The target is a DUF302 domain-containing protein from Acetatifactor.

Target sequence: MDRLAENQYKLDININQMKKVGFKFDHELEEYVYKFPVYKYNGIPLIFCKLGIDEDTKRIWFNVCDSNNILYSPYYYKEFGKNRIIPQIEKEILKVLNKLKATKVN

Starting nanobody, numbered sequentially along its chain: QVQLQESGGGLVQAGGSLRLSCAASGTLSQYDTPGWYRQAPGKERELVASIFRESIPDYADSVKGRFTISRDNAKNTVYLQMNSLKPEDTAVYYCAVLKVIDQRLNEVAAYWGQGTQVTVSS

The structures and binding outcomes described here are all computed, not measured.

How does a mutant with phenylalanine 52 to arginine and isoleucine 56 to phenylalanine stack up against the starting nanobody?

Prediction: Far behind it. In the original CDR2 loop, Phe52 rests against target Asp66, Ile70, Leu71 and Tyr72, and Ile56 against target Leu46 and Ile47. The mutant has no reliable modelled pose. Added charge or bulk may disrupt this largely hydrophobic patch.

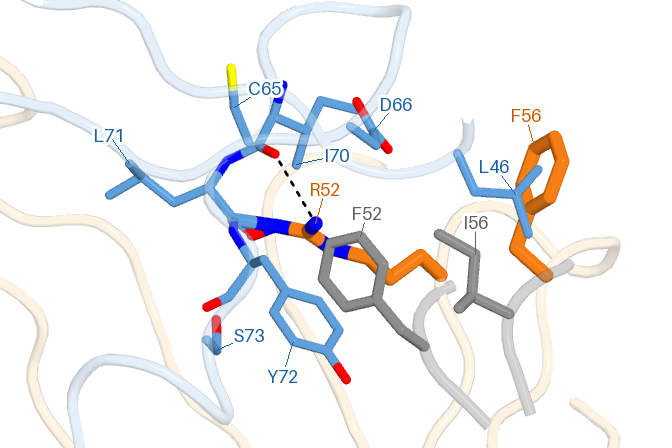
Phenylalanine 52 to arginine and isoleucine 56 to phenylalanine near target Leu46, Asp66 and Tyr72, with old side chains gray, new ones orange and target residues blue. Only one of the repeated predictions is pictured each time, with dashes for its possible hydrogen bonds; some don't hold up in repeat predictions, and the text doesn't count them.

For binding, is asparagine 106 to glutamine an improvement or a regression?

Prediction: An improvement. In CDR3, Asn106 touches only target Tyr76. Gln106 keeps that contact, adds Leu71, and hydrogen bonds to Asn63 and the Phe62 backbone. One extra methylene apparently brings the amide within reach of these partners. This mutant becomes the parent sequence, on which further mutations are made.

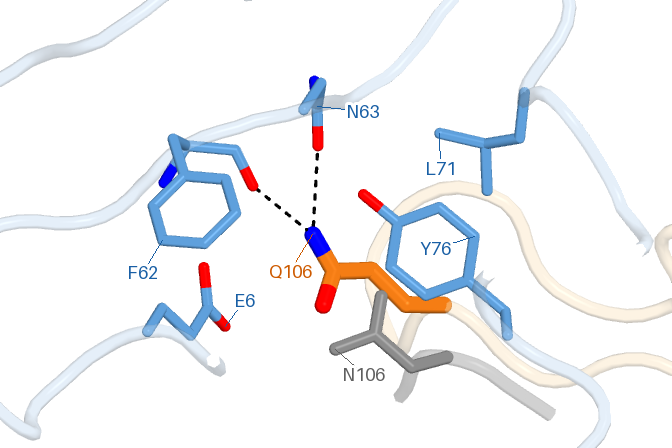
Asparagine 106 to glutamine, with target Phe62, Asn63, Leu71 and Tyr76.

How would aspartate 32 to threonine and arginine 53 to histidine change the interaction?

Prediction: They would weaken it. In CDR1, Asp32 only grazes the target, whereas Thr32 hydrogen bonds to its Ser73. In CDR2, Arg53 lies against target Ile70, and His53 against Asp66 instead. Losing arginine's reach or charge may outweigh the new bond. The parent sequence stays.

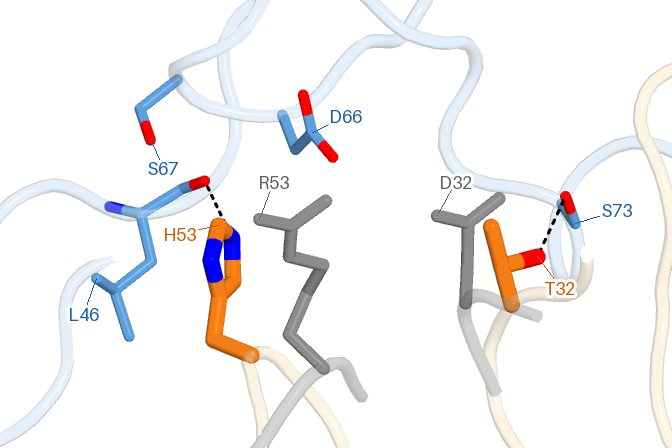
Aspartate 32 to threonine and arginine 53 to histidine near target Asp66 and Ser73, with the old binder laid onto the new pose.

What happens to binding when the nanobody carries glutamine 106 to tyrosine?

Prediction: It probably deteriorates. The ring touches target Glu6, Asn63, Leu71 and Tyr76, but both of glutamine's hydrogen bonds disappear. This site seems to value a well-placed amide over more packing, and Gln106 stays.

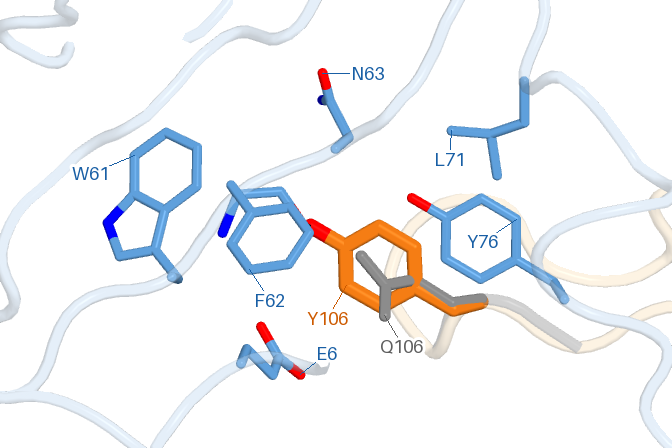
Glutamine 106 to tyrosine, with target Glu6, Phe62, Asn63 and Tyr76.

How does a mutant with tyrosine 59 to alanine and valine 108 to leucine fare against the parent sequence?

Prediction: Much worse. Position 59 in CDR2 only brushes target Arg84 either way. In CDR3, Leu108 meets the same target Ser73, Tyr76 and Tyr77 as valine, while binder Val100 loses target Leu71. Crowding of the loop is possible, but the contacts leave so large a drop unexplained. Neither mutation is kept.

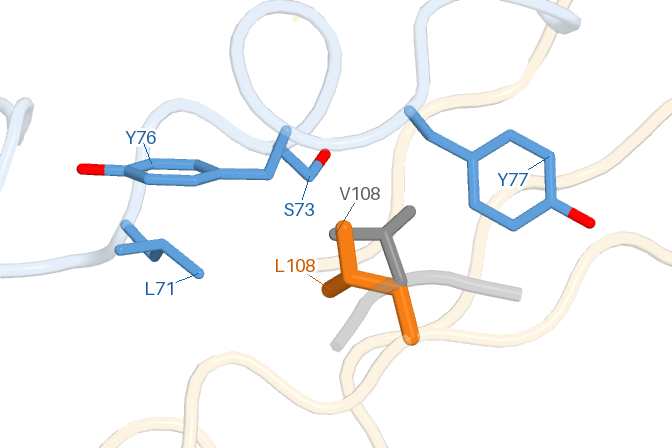
Valine 108 to leucine, with target Ser73, Tyr76 and Tyr77.

Where does a mutant with tyrosine 59 to valine and leucine 98 to serine stand on binding?

Prediction: Behind the parent sequence. Leu98 in CDR3 covers target Ser73, Pro74, Tyr77 and Phe80. Ser98 hydrogen bonds to Ser73 and still touches Phe80, but gives up Pro74 and Tyr77. Val59's backbone gains a hydrogen bond to target Arg84. The new polar contacts may not repay the lost hydrophobic cover, and both mutations are dropped.

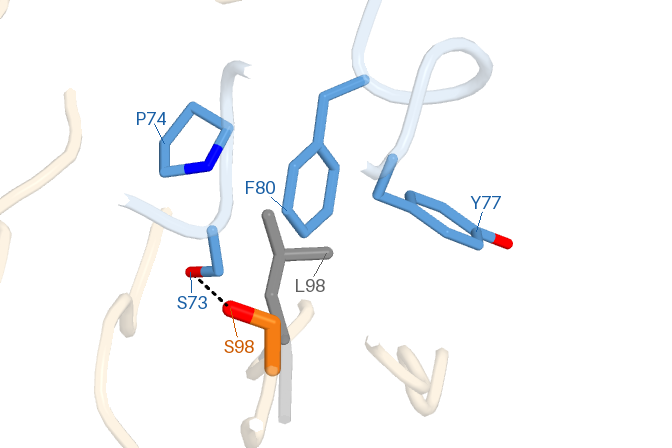
Leucine 98 to serine, with target Ser73, Pro74, Tyr77 and Phe80.

Is valine 108 to methionine a step forward or back for binding?

Prediction: A large step back. Met108 keeps target Ser73 and Tyr76 but loses Tyr77. Nearby, binder Val100 leaves target Leu71, and Gln106 loses its bond to the target's Phe62 backbone. A longer side chain seems to unsettle CDR3, so valine remains.

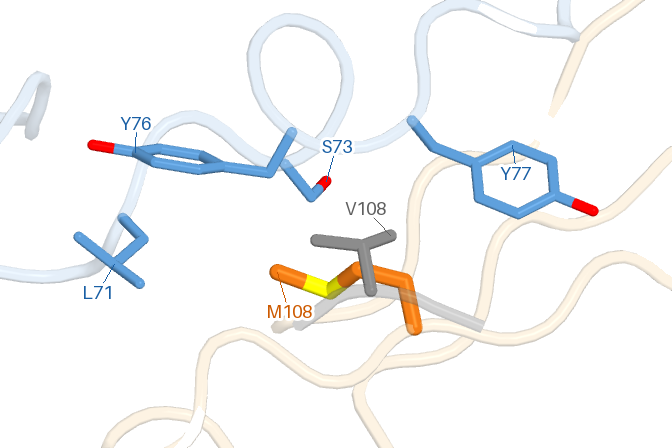
Valine 108 to methionine, with target Ser73, Tyr76 and Tyr77.

What would proline 57 to isoleucine and valine 100 to isoleucine do to the interaction?

Prediction: They would strengthen it. Position 57 in CDR2 still only skims target Ile85, and position 100 in CDR3 still rests on target Leu71. The gains lie elsewhere: binder Tyr31 reaches target Ile70, Ile56 reaches Tyr72, and Gln103 hydrogen bonds to the Leu71 backbone. The loops may settle differently, though neither mutation can be credited alone. Both join the parent sequence.

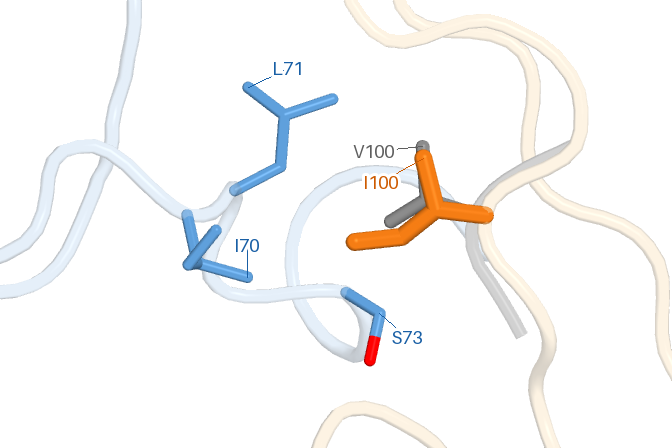
Valine 100 to isoleucine, with target Ile70, Leu71 and Ser73.

How does binding respond to aspartate 58 to phenylalanine and glutamine 103 to tryptophan?

Prediction: It probably declines. Asp58 in CDR2 hydrogen bonds to target Asn83 and the Arg84 backbone, while Phe58 merely leans on Asn83. In CDR3, Trp103 trades glutamine's bonds to the backbone of target Asn69 and Leu71 for broader packing. Lost hydrogen bonds are a plausible cost at both sites, and the parent sequence stays.

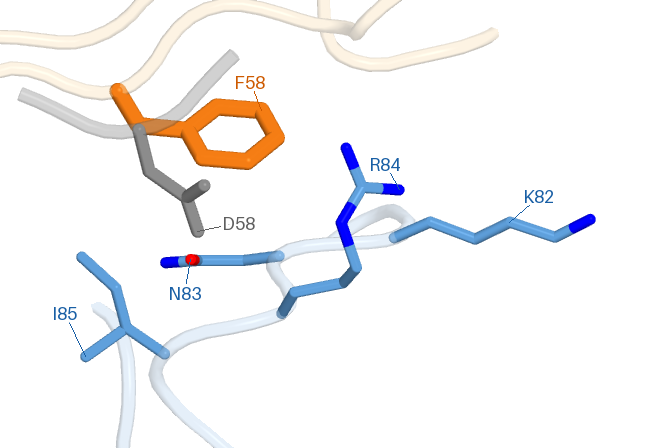
Aspartate 58 to phenylalanine, with target Asn83, Arg84 and Ile85.

How does a mutant with threonine 33 to alanine and phenylalanine 52 to tyrosine compare with the parent sequence?

Prediction: About equally. Ala33 in CDR1 keeps target Pro74 but loses threonine's hydrogen bond to Ser73, which binder Asp32 picks up. Tyr52 adds hydrogen bonds to target Asp66 and the Leu71 backbone, while binder Gln103 loses its own to Leu71. Gains and losses may cancel, and neither mutation is adopted.

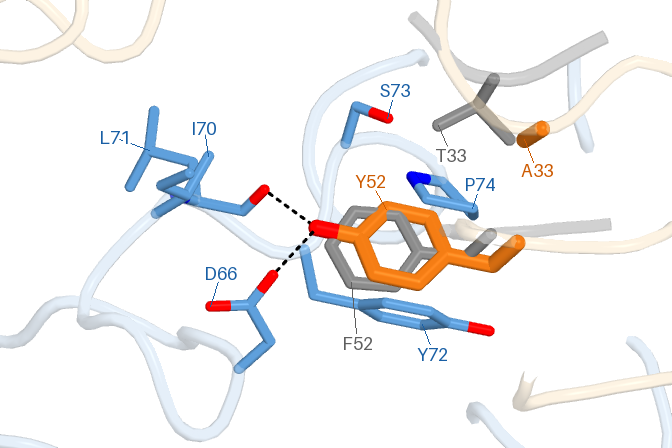
Threonine 33 to alanine and phenylalanine 52 to tyrosine, with target Asp66, Leu71, Ser73 and Pro74.

How do leucine 98 to serine and isoleucine 100 to tyrosine stack up against the parent sequence?

Prediction: Far behind it. Ser98 again hydrogen bonds to target Ser73 while abandoning Pro74 and Tyr77. Tyr100 keeps target Leu71 and adds Ile70, but binder Tyr31 and Ile56 each lose a contact. The ring may add to the cost of removing leucine. Both are discarded.

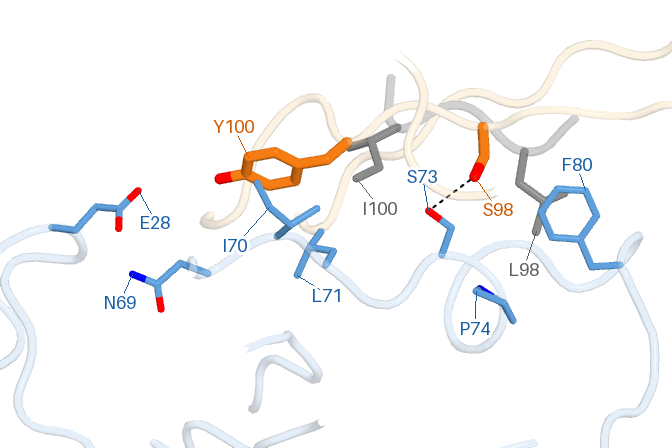
Leucine 98 to serine and isoleucine 100 to tyrosine, with target Ile70, Leu71, Ser73 and Pro74.

Do arginine 53 to histidine and valine 108 to leucine amount to an improvement or a regression?

Prediction: A large regression. Arg53 now forms a salt bridge with target Asp66, whereas His53 finds no stable partner. Leu108 touches target Ser73 and Tyr76 just as valine does. The lost charge pair and extra bulk could both contribute, and the parent sequence is unchanged.

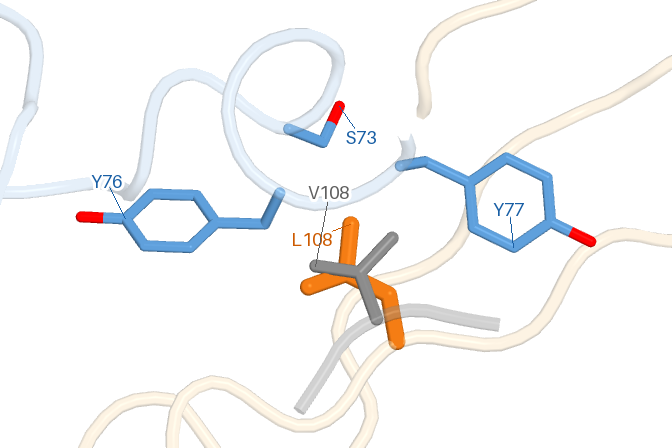
Valine 108 to leucine, with target Ser73, Tyr76 and Tyr77.

How would leucine 98 to proline affect the interaction?

Prediction: It would weaken it greatly. Pro98 touches target Ser73 and Phe80 but, like serine, misses Pro74 and Tyr77. This single mutation suggests that leucine's reach matters, though proline may also distort the backbone. Leu98 stays.

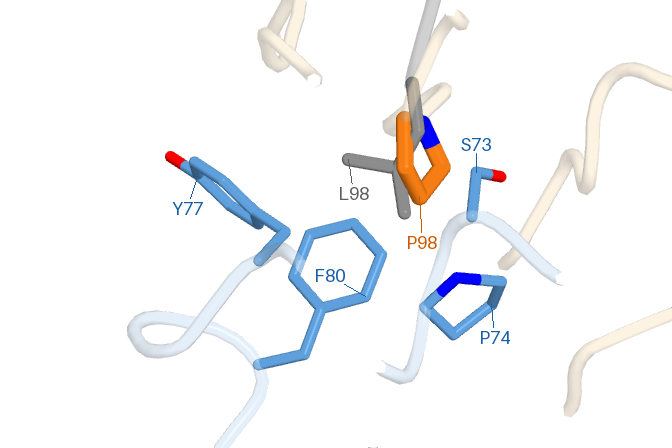
Leucine 98 to proline, with target Ser73, Pro74, Tyr77 and Phe80.

What happens to binding with aspartate 58 to tryptophan and leucine 98 to tyrosine?

Prediction: It probably falls sharply. Trp58 packs against target Lys82 and Asn83 and bonds to the Lys82 backbone, giving up aspartate's two hydrogen bonds. Tyr98 retains only target Tyr77. The large rings appear to fit poorly, and neither is kept.

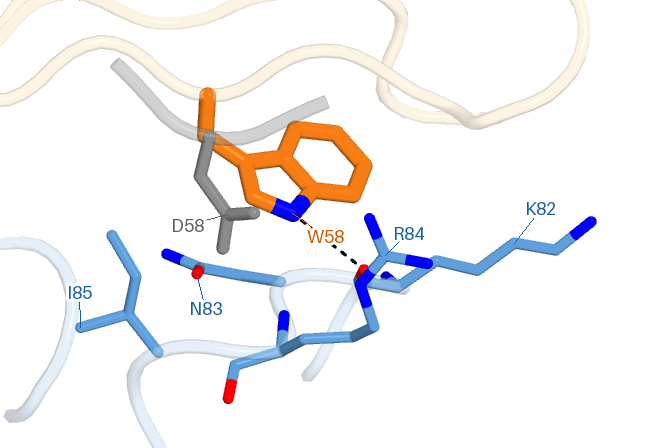
Aspartate 58 to tryptophan, with target Lys82, Asn83 and Arg84.

How does a mutant with proline 34 to leucine and serine 55 to aspartate fare?

Prediction: Better than the parent sequence. Position 34 in CDR1 makes no lasting target contact, and position 55 in CDR2 only grazes target Leu46, before and after. Elsewhere, binder Thr33 gains target Phe80, Tyr37 bonds to the Phe80 backbone, and Val108 regains Tyr77, although Asp58 loses its bond to Asn83. The benefit is presumably indirect, and both mutations enter the parent sequence.

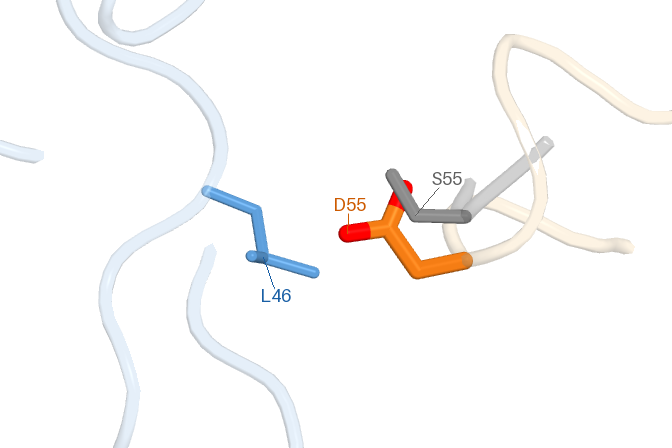
Serine 55 to aspartate, with target Leu46.

Where does isoleucine 100 to valine stand against the parent sequence?

Prediction: Roughly level. Both side chains rest on target Leu71, so isoleucine's extra carbon seems dispensable here. This hints that Ile57 mattered more in the earlier pair, although the background has since changed. Ile100 is retained.

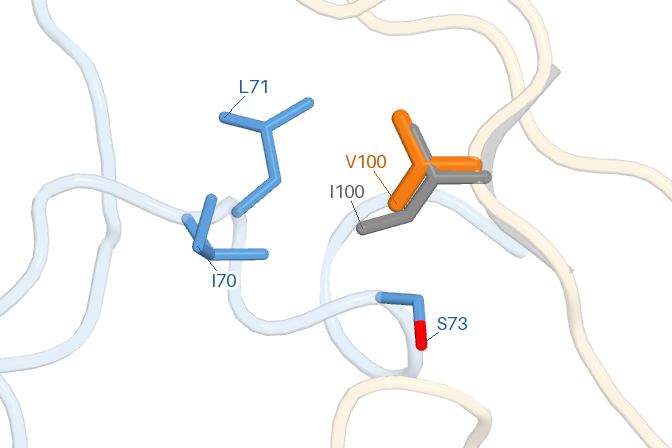
Isoleucine 100 to valine, with target Ile70, Leu71 and Ser73.

For binding, is aspartate 58 to lysine a gain or a loss?

Prediction: A large loss. Lys58 still touches target Ile85, but forfeits the hydrogen bond to the Arg84 backbone and puts a positive charge beside that arginine. Repulsion probably compounds the missing bond, so Asp58 stays.

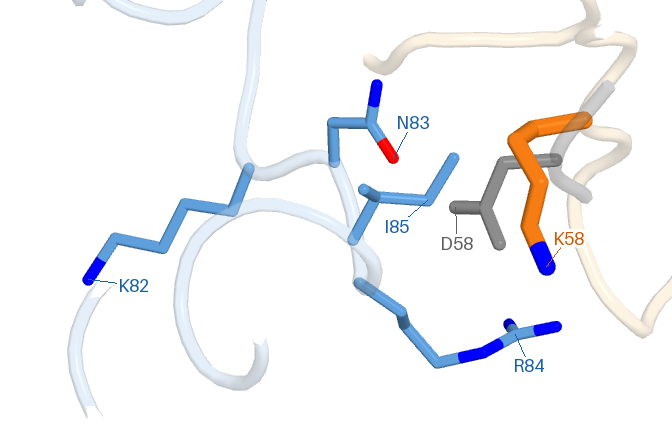
Aspartate 58 to lysine, with target Asn83, Arg84 and Ile85.

How would aspartate 55 to tyrosine and glutamine 106 to arginine change the interaction?

Prediction: They would weaken it. Tyr55 packs against target Leu46 and hydrogen bonds to Asp66. Arg106 keeps the bond to target Asn63 and adds a salt bridge to Glu6, but loses the Phe62 backbone bond. Binder Tyr31 also loses its bond to target Asn68. With so much gained, the contacts do not clearly explain the decline. Neither mutation is kept.

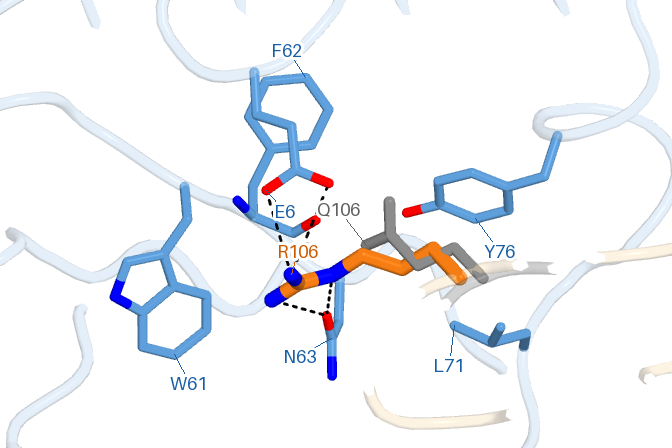
Glutamine 106 to arginine, with target Glu6, Phe62 and Asn63.

What becomes of binding with tyrosine 31 to threonine and aspartate 102 to valine?

Prediction: It probably deteriorates severely. Tyr31 in CDR1 hydrogen bonds to target Asn68 and lies against Ile70, while Asp102 in CDR3 only skims target Leu71. The mutant yields no dependable pose. Threonine may be too short to replace tyrosine, or Asp102 may support its loop. Both mutations are dropped.

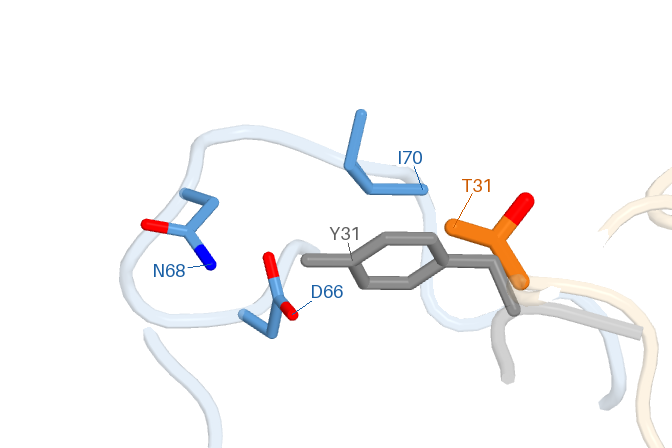
Tyrosine 31 to threonine near target Asp66, Asn68 and Ile70, with the mutant laid onto the earlier design's pose.

The best design carries proline 34 to leucine, serine 55 to aspartate, proline 57 to isoleucine, valine 100 to isoleucine and asparagine 106 to glutamine. It is predicted to bind far better than the starting nanobody, with a confidently modelled interface.

Final sequence: QVQLQESGGGLVQAGGSLRLSCAASGTLSQYDTLGWYRQAPGKERELVASIFREDIIDYADSVKGRFTISRDNAKNTVYLQMNSLKPEDTAVYYCAVLKIIDQRLQEVAAYWGQGTQVTVSS

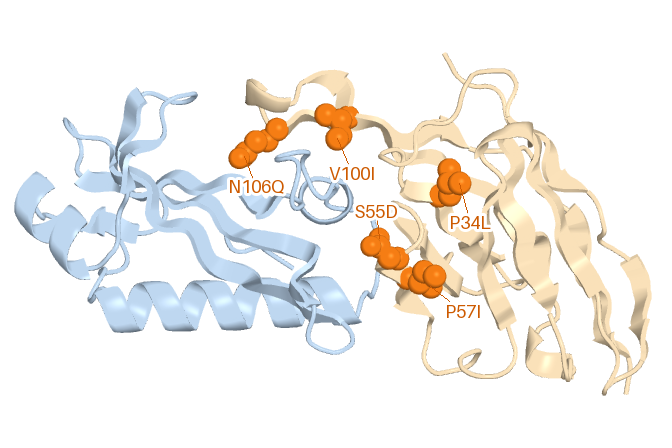
The final complex, with the target pale blue, the binder pale orange and side chains that differ from the start as orange spheres.

The predictions favor closely fitted hydrophobic side chains over the target's stretch from Leu71 to Phe80: leucine at binder position 98, valine at 108, and valine or isoleucine at 100. Binder Thr33, Tyr37, Leu47 and Ser50 surround target Phe80, while Ile56 and an aromatic ring at 52 cover target Tyr72.

Around this core, they favor precise polar partners: binder Gln106 for target Asn63 and the Phe62 backbone, and Asp58 for the Arg84 backbone. On the weaker evidence of paired mutations, they also favor keeping binder Arg53 for target Asp66, Tyr31 for Asn68, and Gln103 for the Asn69 and Leu71 backbone. Positions with little direct contact deserve attention too, since both favorable pairs replace a proline at such a site.

The predictions argue against lengthening binder position 108, shrinking 98, placing a positive charge at 58, and trading hydrogen-bonding side chains at 58, 103 or 106 for aromatic bulk.